# Nanobody design review: a GIY-YIG domain-containing protein

The target was a GIY-YIG domain-containing protein from Candidatus Curtissbacteria bacterium RIFOXYA1_FULL_41_14.

Target sequence: MYHFYILRCSDNSFYCGMTTDIDKRLKEHNSNSSRGAKYLRGKTPVSIVYTEKYLDIKSAMNRELQVKKWTRAKKEALIKGELELLKKL

Starting nanobody, numbered sequentially along the chain: QVQLQESGGGLVQAGGSLRLSCAASGNIFSISAMGWYRQAPGKEREFVASITSDGSANYADSVKGRFTISRDNAKNTVYLQMNSLKPEDTAVYYCAVVARVTPSPIGWEVYWGQGTQVTVSS

Here is the predicted structure of the unmutated complex.
């Protein structure tokens, strides 16, 4: 299984990613080691606020690329499950 | 819970066609993807095809150009049209539906069908 995810960072920003193992990836990000994303240096601890599962890697990659470009308002609506609001934004 | 009803398998000669169907029912808040995995005897379960809620389709290299996945969102049903079948396509085909039953942002589960035998004779 492949996961698209959104993190909330310590500075209240959002980070979008994808992985095959959410728990392992979250640990890597919060360890402040070179295995975590460089963008997240100084923004830990981070927490998962949204996930989606996909059956293949291309589907998860496409979703990450799509959502990372969204405004904060769109990301918030997605996280809250406000799907009708999301369509209007 | 989510229930899956699979149909459309059977025995067919090489070069033939089959169409698999999988209907999802139950308490579903949203579906992110639907698709098919298959498992041949003595092998691990492998990805065949998927279709996301926005209609994007992806295929394993071994089936590209021969298999077509489609969905009917009104019926929560996915279809796999399998053309130009080969003996190597012989397997149990498992429908997979990725869904959540609540608006929880982390409550996604994969629901599996019971499996449908496809046998392609040479």
């Amino acid at each position: 299984m492949y996961h698209f995810y959104i993190l909330r960072c310590s500075d209240n920003s959002f980070y979008c990613g994808m992985t095959t193992d959410i728990d392992k990836r979250l640990k890597e990000h919060n360890s402040n080691s070179s295995r975590g994303a460089k963008y997240l240096r100084g923004k830990t601890p981070v927490s998962i606020v949204y996930t989606e599962k996909y059956l293949d890697i291309k589907s998860a990659m496409n979703r990450e690329l799509q959502v990372k470009k969204w405004t904060r308002a769109k990301k918030e609506a997605l996280i809250k499950g406000e799907l009708e609001l999301l369509k209007k934004l | 819970q989510v229930q899956l009803q699979e149909s459309g398998g059977g025995l067919v000669q090489a070069g033939g066609s089959l169409r698999l169907s999988c209907a999802a029912s139950g308490n579903i808040f949203s579906i992110s993807a639907m698709g098919w995995y298959r498992q041949a005897p003595g092998k691990e379960r492998e990805f065949v095809a998927s279709i996301t809620s926005d209609g994007s389709a992806n295929y394993a290299d071994s089936v590209k150009g021969r298999f077509t996945i489609s969905r009917d969102n009104a019926k929560n049903t996915v279809y796999l049209q399998m053309n130009s079948l080969k003996p190597e396509d012989t397997a149990v085909y498992y429908c997979a539906v990725v869904a959540r039953v609540t608006p929880s942002p982390i409550g996604w589960e994969v629901y599996w069908g019971q499996g449908t035998q496809v046998t392609v004779s040479s």

Every structure and binding outcome below came from prediction, and nothing was measured experimentally.

## 1. V101P

The first candidate replaced V101, a CDR3 residue with no lasting target contact. The change was predicted to be helpful, and V101P entered the current lead. Proline made no lasting contact either, so any benefit was probably indirect, perhaps from stiffening the loop.

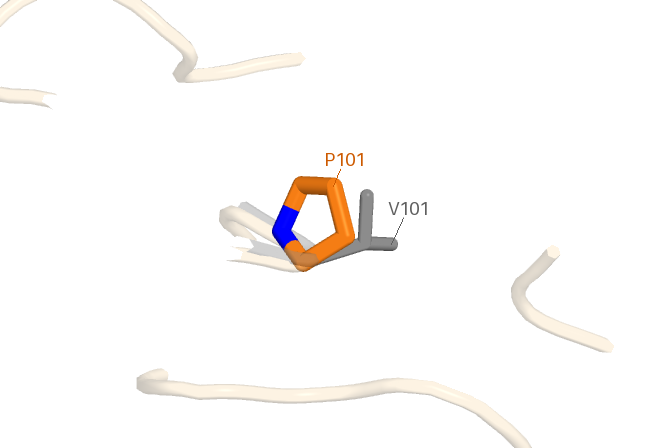
V101P with no target residue close enough to draw; close-ups show old side chains in gray, new ones in orange and target residues in blue. In every panel, a dashed line is a polar contact in that particular model; the text goes by what most predictions agree on, which may be fewer bonds.

## 2. S50L

In CDR2, S50 lay against target L55 and hydrogen-bonded to target D56. Leucine here was predicted to be very harmful. The complex could not be modelled with confidence, plausibly because leucine removed the hydroxyl and crowded a tight space.

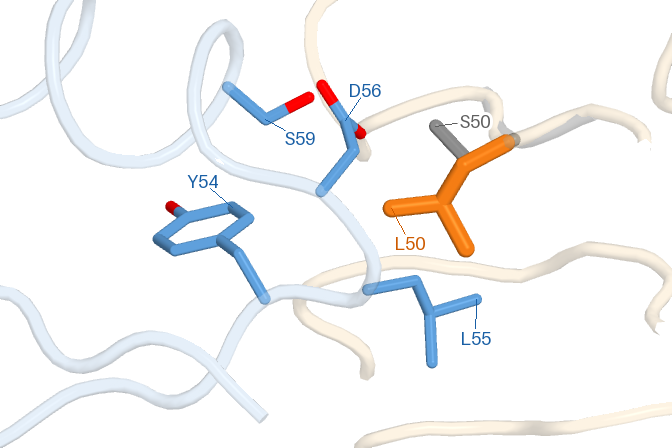
S50L laid onto the earlier pose, with target Y54, L55, D56 and S59.

## 3. P105R

CDR3 residue P105 rested on target Y50 and formed a backbone-to-backbone hydrogen bond with target T51. Replacing it with arginine was predicted to be harmful. Arginine kept these contacts and added a bond to the target's V49 backbone, so the cost may have come from losing proline's rigidity.

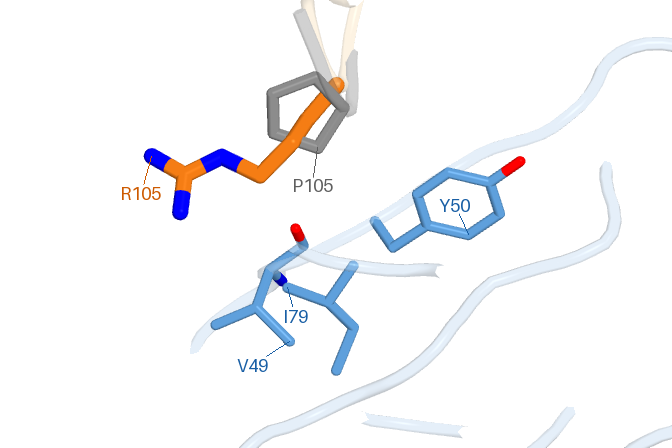
P105R with target V49, Y50 and I79.

## 4. S32F

This candidate put phenylalanine at CDR1 position 32, where serine hydrogen-bonded to the target's K53 backbone and touched its Y54. The prediction was of a strongly harmful change. No reliable binding arrangement emerged. A bulky ring without a hydroxyl probably suited such a close backbone approach poorly.

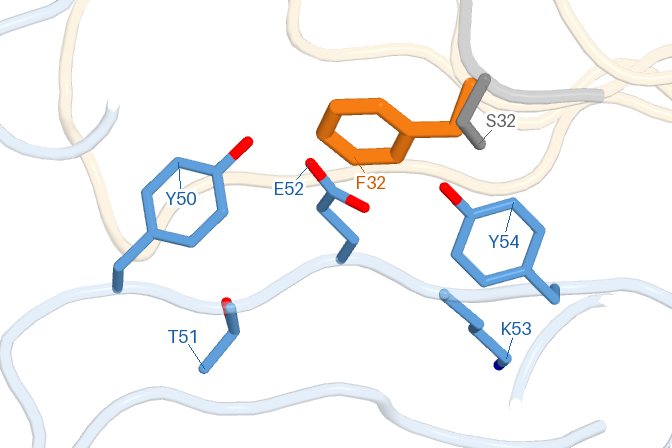
S32F with the target strand from Y50 to Y54.

## 5. F29R

F29 in CDR1 leaned on target L83, a helix residue. Arginine in its place was predicted to be very harmful. It found no stable partner, and binder P105 also lost its hold on target Y50 and T51. A flexible, charged side chain was apparently a poor match for leucine's nonpolar surface.

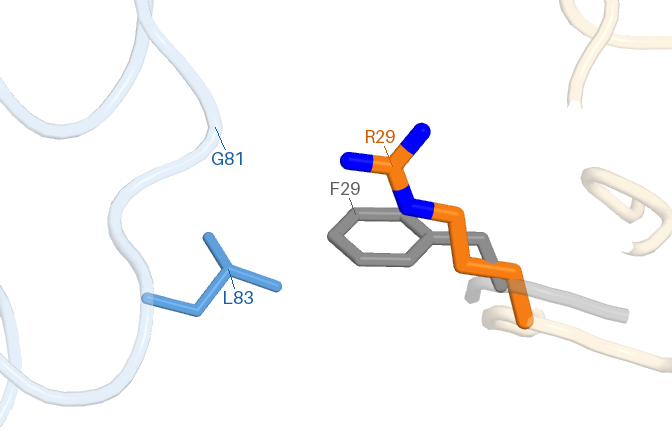
F29R with target G81 and L83.

## 6. I106T

I106 in CDR3 only grazed target I48 and T51. Threonine was predicted to be helpful, and I106T joined V101P in the current lead. Its contacts were just as marginal and did not explain the gain, though a smaller, more polar residue may have suited a partly exposed position.

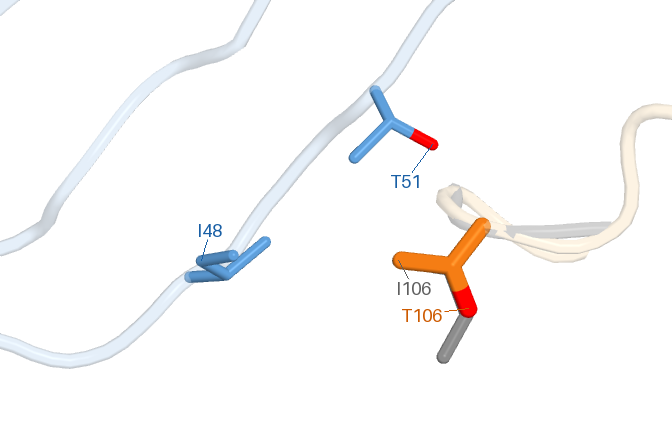
I106T with target I48 and T51.

## 7. T52E+W108Y

CDR2 residue T52 touched target Y54. In CDR3, W108 lay along target E52 and K53 and hydrogen-bonded to the T51 backbone, while its own backbone bonded to K53. Together, the replacements were predicted to be severely harmful. The model gave no dependable complex. Either the added charge or the smaller ring could have been responsible, since neither was tried alone.

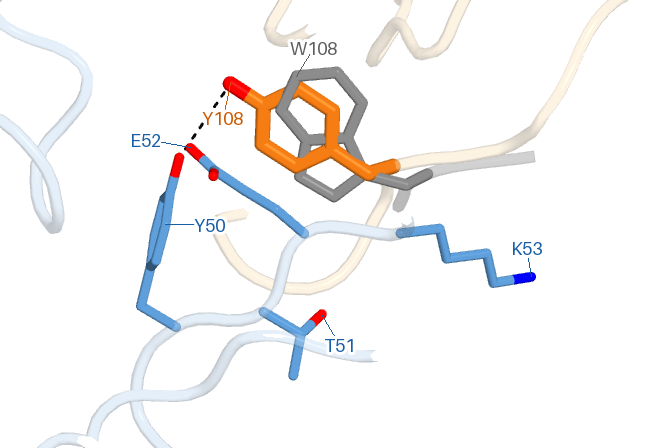
W108Y with target Y50, T51, E52 and K53.

## 8. A33D

Aspartate replaced CDR1 residue A33, whose methyl group sat against target Y54 and L55. This was predicted to be highly harmful. The nanobody could not be placed confidently, probably because a carboxylate would lose its water against these largely nonpolar residues.

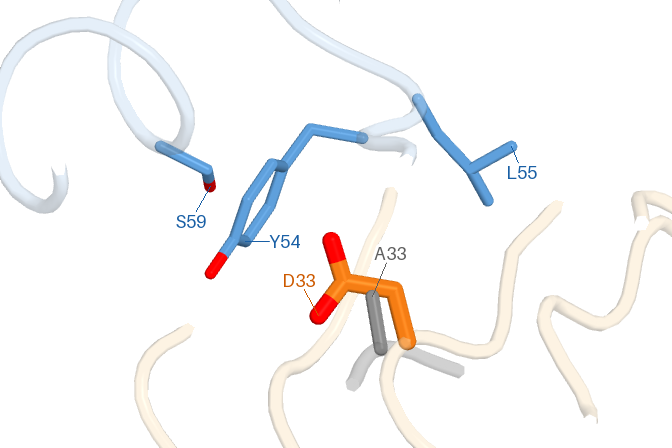
A33D with target Y54, L55 and S59.

## 9. F29I

In the current lead, binder F29 covered target G81 and L83. Isoleucine was predicted to be harmful. It held no consistent contact, and binder F47 lost target L55, although binder T106 gained target T51. Alongside the arginine result, this suggested that the patch needed phenylalanine's reach or flat face as well as its nonpolar character.

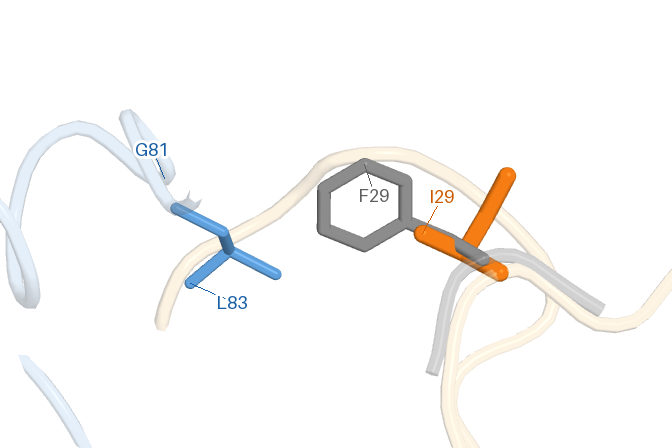
F29I with target G81 and L83.

## 10. P105L

Leucine was tried in place of binder P105, which met target Y50 and bonded to the T51 backbone. The predicted effect was very harmful. Leucine preserved these interactions, while binder F47 slipped off target L55. As with arginine, the local contacts did not account for the loss, again suggesting that proline shaped the loop.

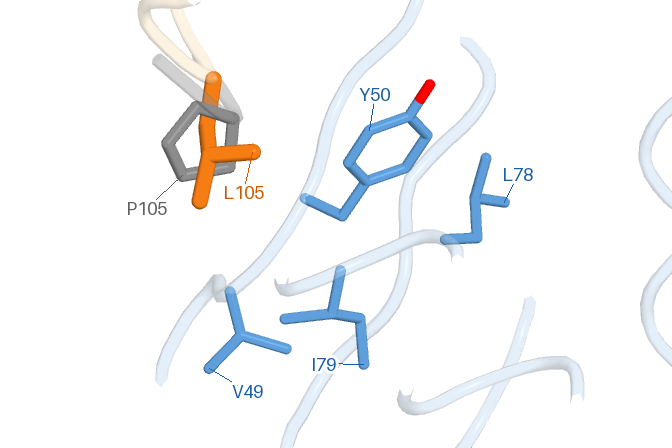
P105L with target V49, Y50, L78 and I79.

## 11. S32N+A33V

This candidate enlarged neighboring CDR1 residues: S32, which bonded to the target's K53 backbone and touched Y54, and A33, which touched target Y54 and L55. The pair was predicted to be strongly harmful. Asparagine contacted and hydrogen-bonded to Y54 but gave up the K53 bond, while valine kept alanine's partners. Binder W108 lost its packing against target K53, and binder W112 lost target M1. Extra bulk may have shifted the nanobody, but neither replacement could be singled out.

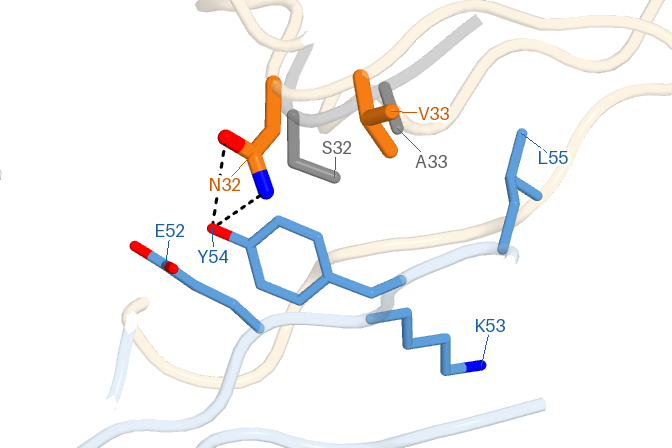
S32N+A33V with target E52, K53, Y54 and L55.

## 12. A33G

Glycine removed the binder's A33 methyl from beside target Y54 and L55. That was predicted to be very harmful. Position 33 lost its contacts, binder S32 left target Y54, and binder F47 left target L55. Binder Y37 reached target M1 and binder E109 formed a salt bridge with target K53, but these did not compensate. The methyl probably filled a small, important space.

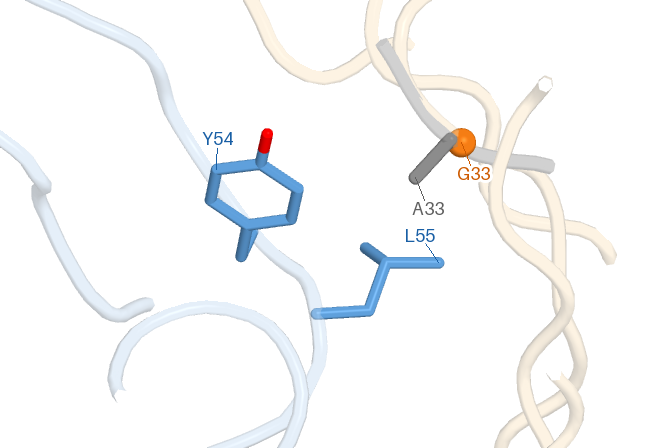
A33G with target Y54 and L55.

## 13. G35Y

G35 in CDR1 only brushed target L55. Tyrosine was predicted to be harmless, leaving the result about level, and it was not carried forward.

The ring contacted target L55 and D56, with hydrogen bonds to the L55 backbone and to D56. Binder D54, T106 and V110 gained contacts with target Q66, T51 and L55, respectively. However, binder A33 and F47 lost L55, and binder Y37 lost its bond to that residue's backbone. The new interactions seemed to displace old ones for no net gain.

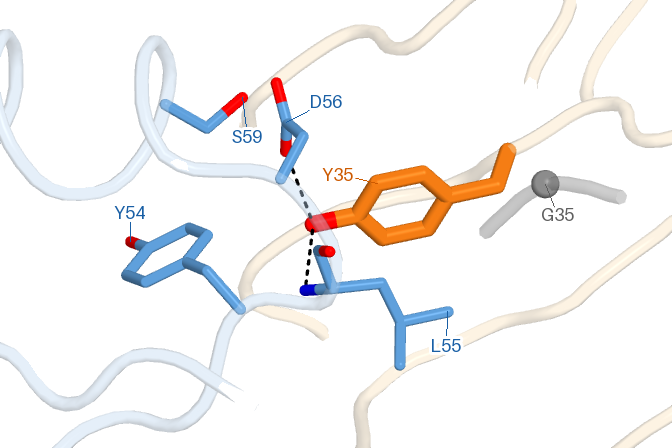
G35Y with target Y54, L55, D56 and S59.

## 14. S50V

Valine replaced binder S50, the residue touching target L55 and hydrogen-bonding to target D56. A harmful effect was predicted, though milder than leucine's. Valine touched both residues but could not make the bond. Binder N58 traded its packing against D56 for a hydrogen bond, and binder A33 and F47 lost L55. Both replacements at position 50 pointed to a preference for a small, polar side chain.

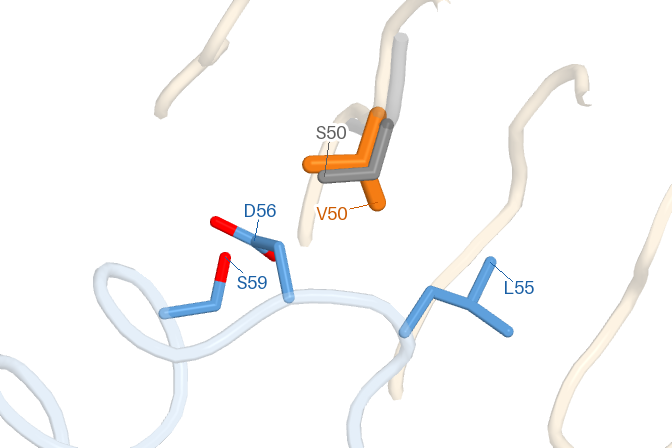
S50V with target L55, D56 and S59.

## 15. G35D

Binder G35, at the fringe of target L55, became aspartate. The replacement was predicted to be severely harmful. No trustworthy complex resulted. Since the larger tyrosine had been tolerated, size alone was an unlikely cause, and a negative charge near target L55 and D56 seemed more plausible.

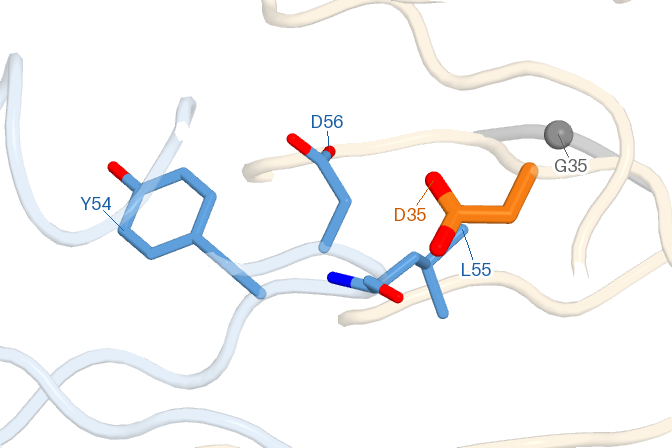
G35D laid onto the earlier pose, with target Y54, L55 and D56.

## 16. A33S

Serine added a hydroxyl to binder A33, next to target Y54 and L55. This was predicted to be very harmful. Serine kept both neighbors but made no hydrogen bond to the target, and binder F47 lost L55. With the aspartate and glycine results, this suggested a site that needed filling but tolerated little polarity.

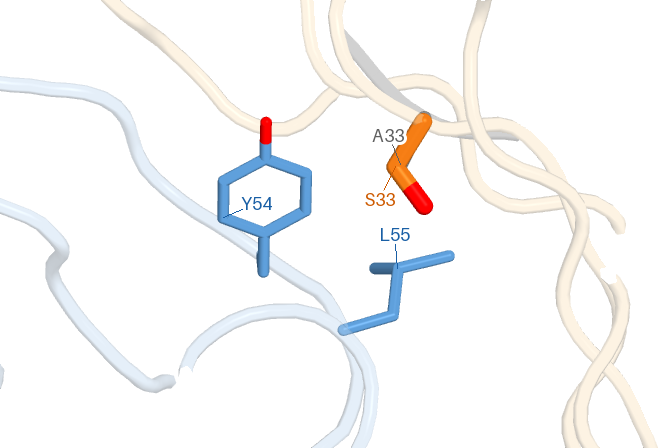
A33S with target Y54 and L55.

## 17. G35S

This candidate placed serine at binder position 35, where glycine had scarcely reached target L55. The change was predicted to be highly harmful, and the binding arrangement became uncertain. Serine and aspartate may both have buried a polar group without the compensating packing of tyrosine's ring, though no contacts were available to confirm this.

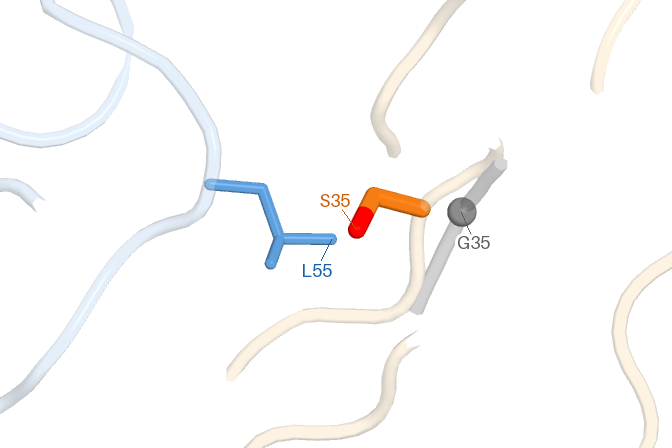
G35S laid onto the earlier pose, with target L55.

## 18. N58Y+V98A

CDR2 residue N58 touched target D56 and K58 and hydrogen-bonded to target S59. CDR3 residue V98 touched target K53 and L55. The combination was predicted to be helpful, and both replacements entered the current lead.

Tyrosine spread across target D56, K58 and S59 and hydrogen-bonded to target N62, while alanine kept only K53. Binder Y37 moved its packing from target L55 to M1, binder W108 added packing against target T51, and binder E109 formed a salt bridge with target K53. Wider coverage of the helix, more room beside L55, or both could have explained the gain.

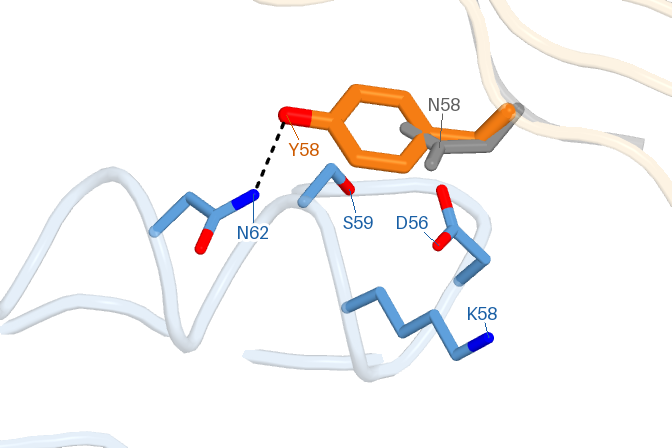
N58Y with target D56, K58, S59 and N62.

## 19. E109D

Aspartate shortened CDR3 residue E109, the salt-bridge partner of target K53. It was predicted to be harmless, with essentially no change, and the current lead kept glutamate. The bridge persisted, suggesting that the flexible lysine could reach either acid.

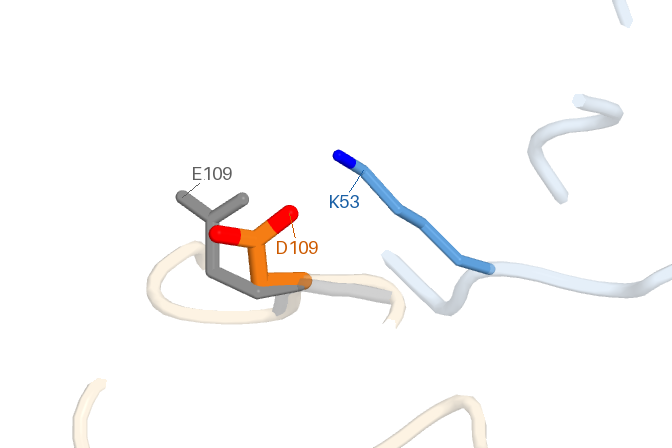
E109D with target K53.

## The best design and what the target favored

The best design carried N58Y+V98A+V101P+I106T. It was predicted to be a large improvement on the start, with a confidently modelled interface.

Final sequence: QVQLQESGGGLVQAGGSLRLSCAASGNIFSISAMGWYRQAPGKEREFVASITSDGSAYYADSVKGRFTISRDNAKNTVYLQMNSLKPEDTAVYYCAVAARPTPSPTGWEVYWGQGTQVTVSS

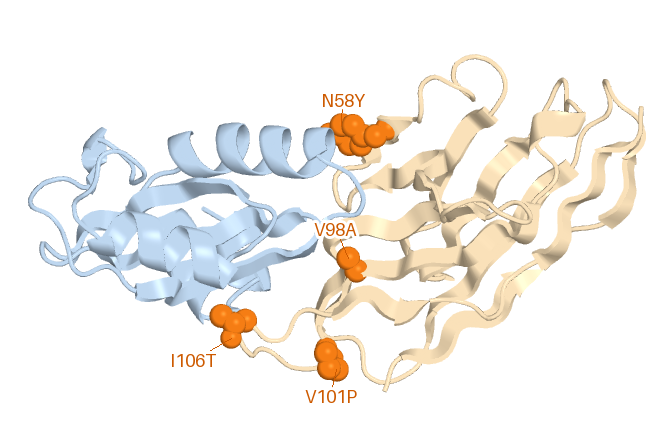
The final complex, with the target pale blue, the binder pale orange and side chains that differ from the start as orange spheres.

The predictions favored small, closely fitting binder residues around target K53 to D56: serine at 32 for the K53 backbone, alanine at 33 against Y54 and L55, and serine at 50 for D56. The binder's framework residues Y37 and F47 also held target L55. Along the target's Y50 to K53 strand, the predictions favored proline at binder position 105, while binder W108 supplied packing and hydrogen bonds and either acid at 109 paired with K53.

Toward the edges, phenylalanine was preferred at binder position 29 for target G81 and L83. Tyrosine at binder position 58 reached target N62 and was favored in combination with alanine at 98. Proline at 101 and threonine at 106 were each favored where CDR3 had little or no target contact.

The changes to avoid, by these predictions, were bulk at binder position 32, nonpolar replacements at 50, polarity or an empty space at 33, short polar side chains at 35, and the loss of binder F29 or P105.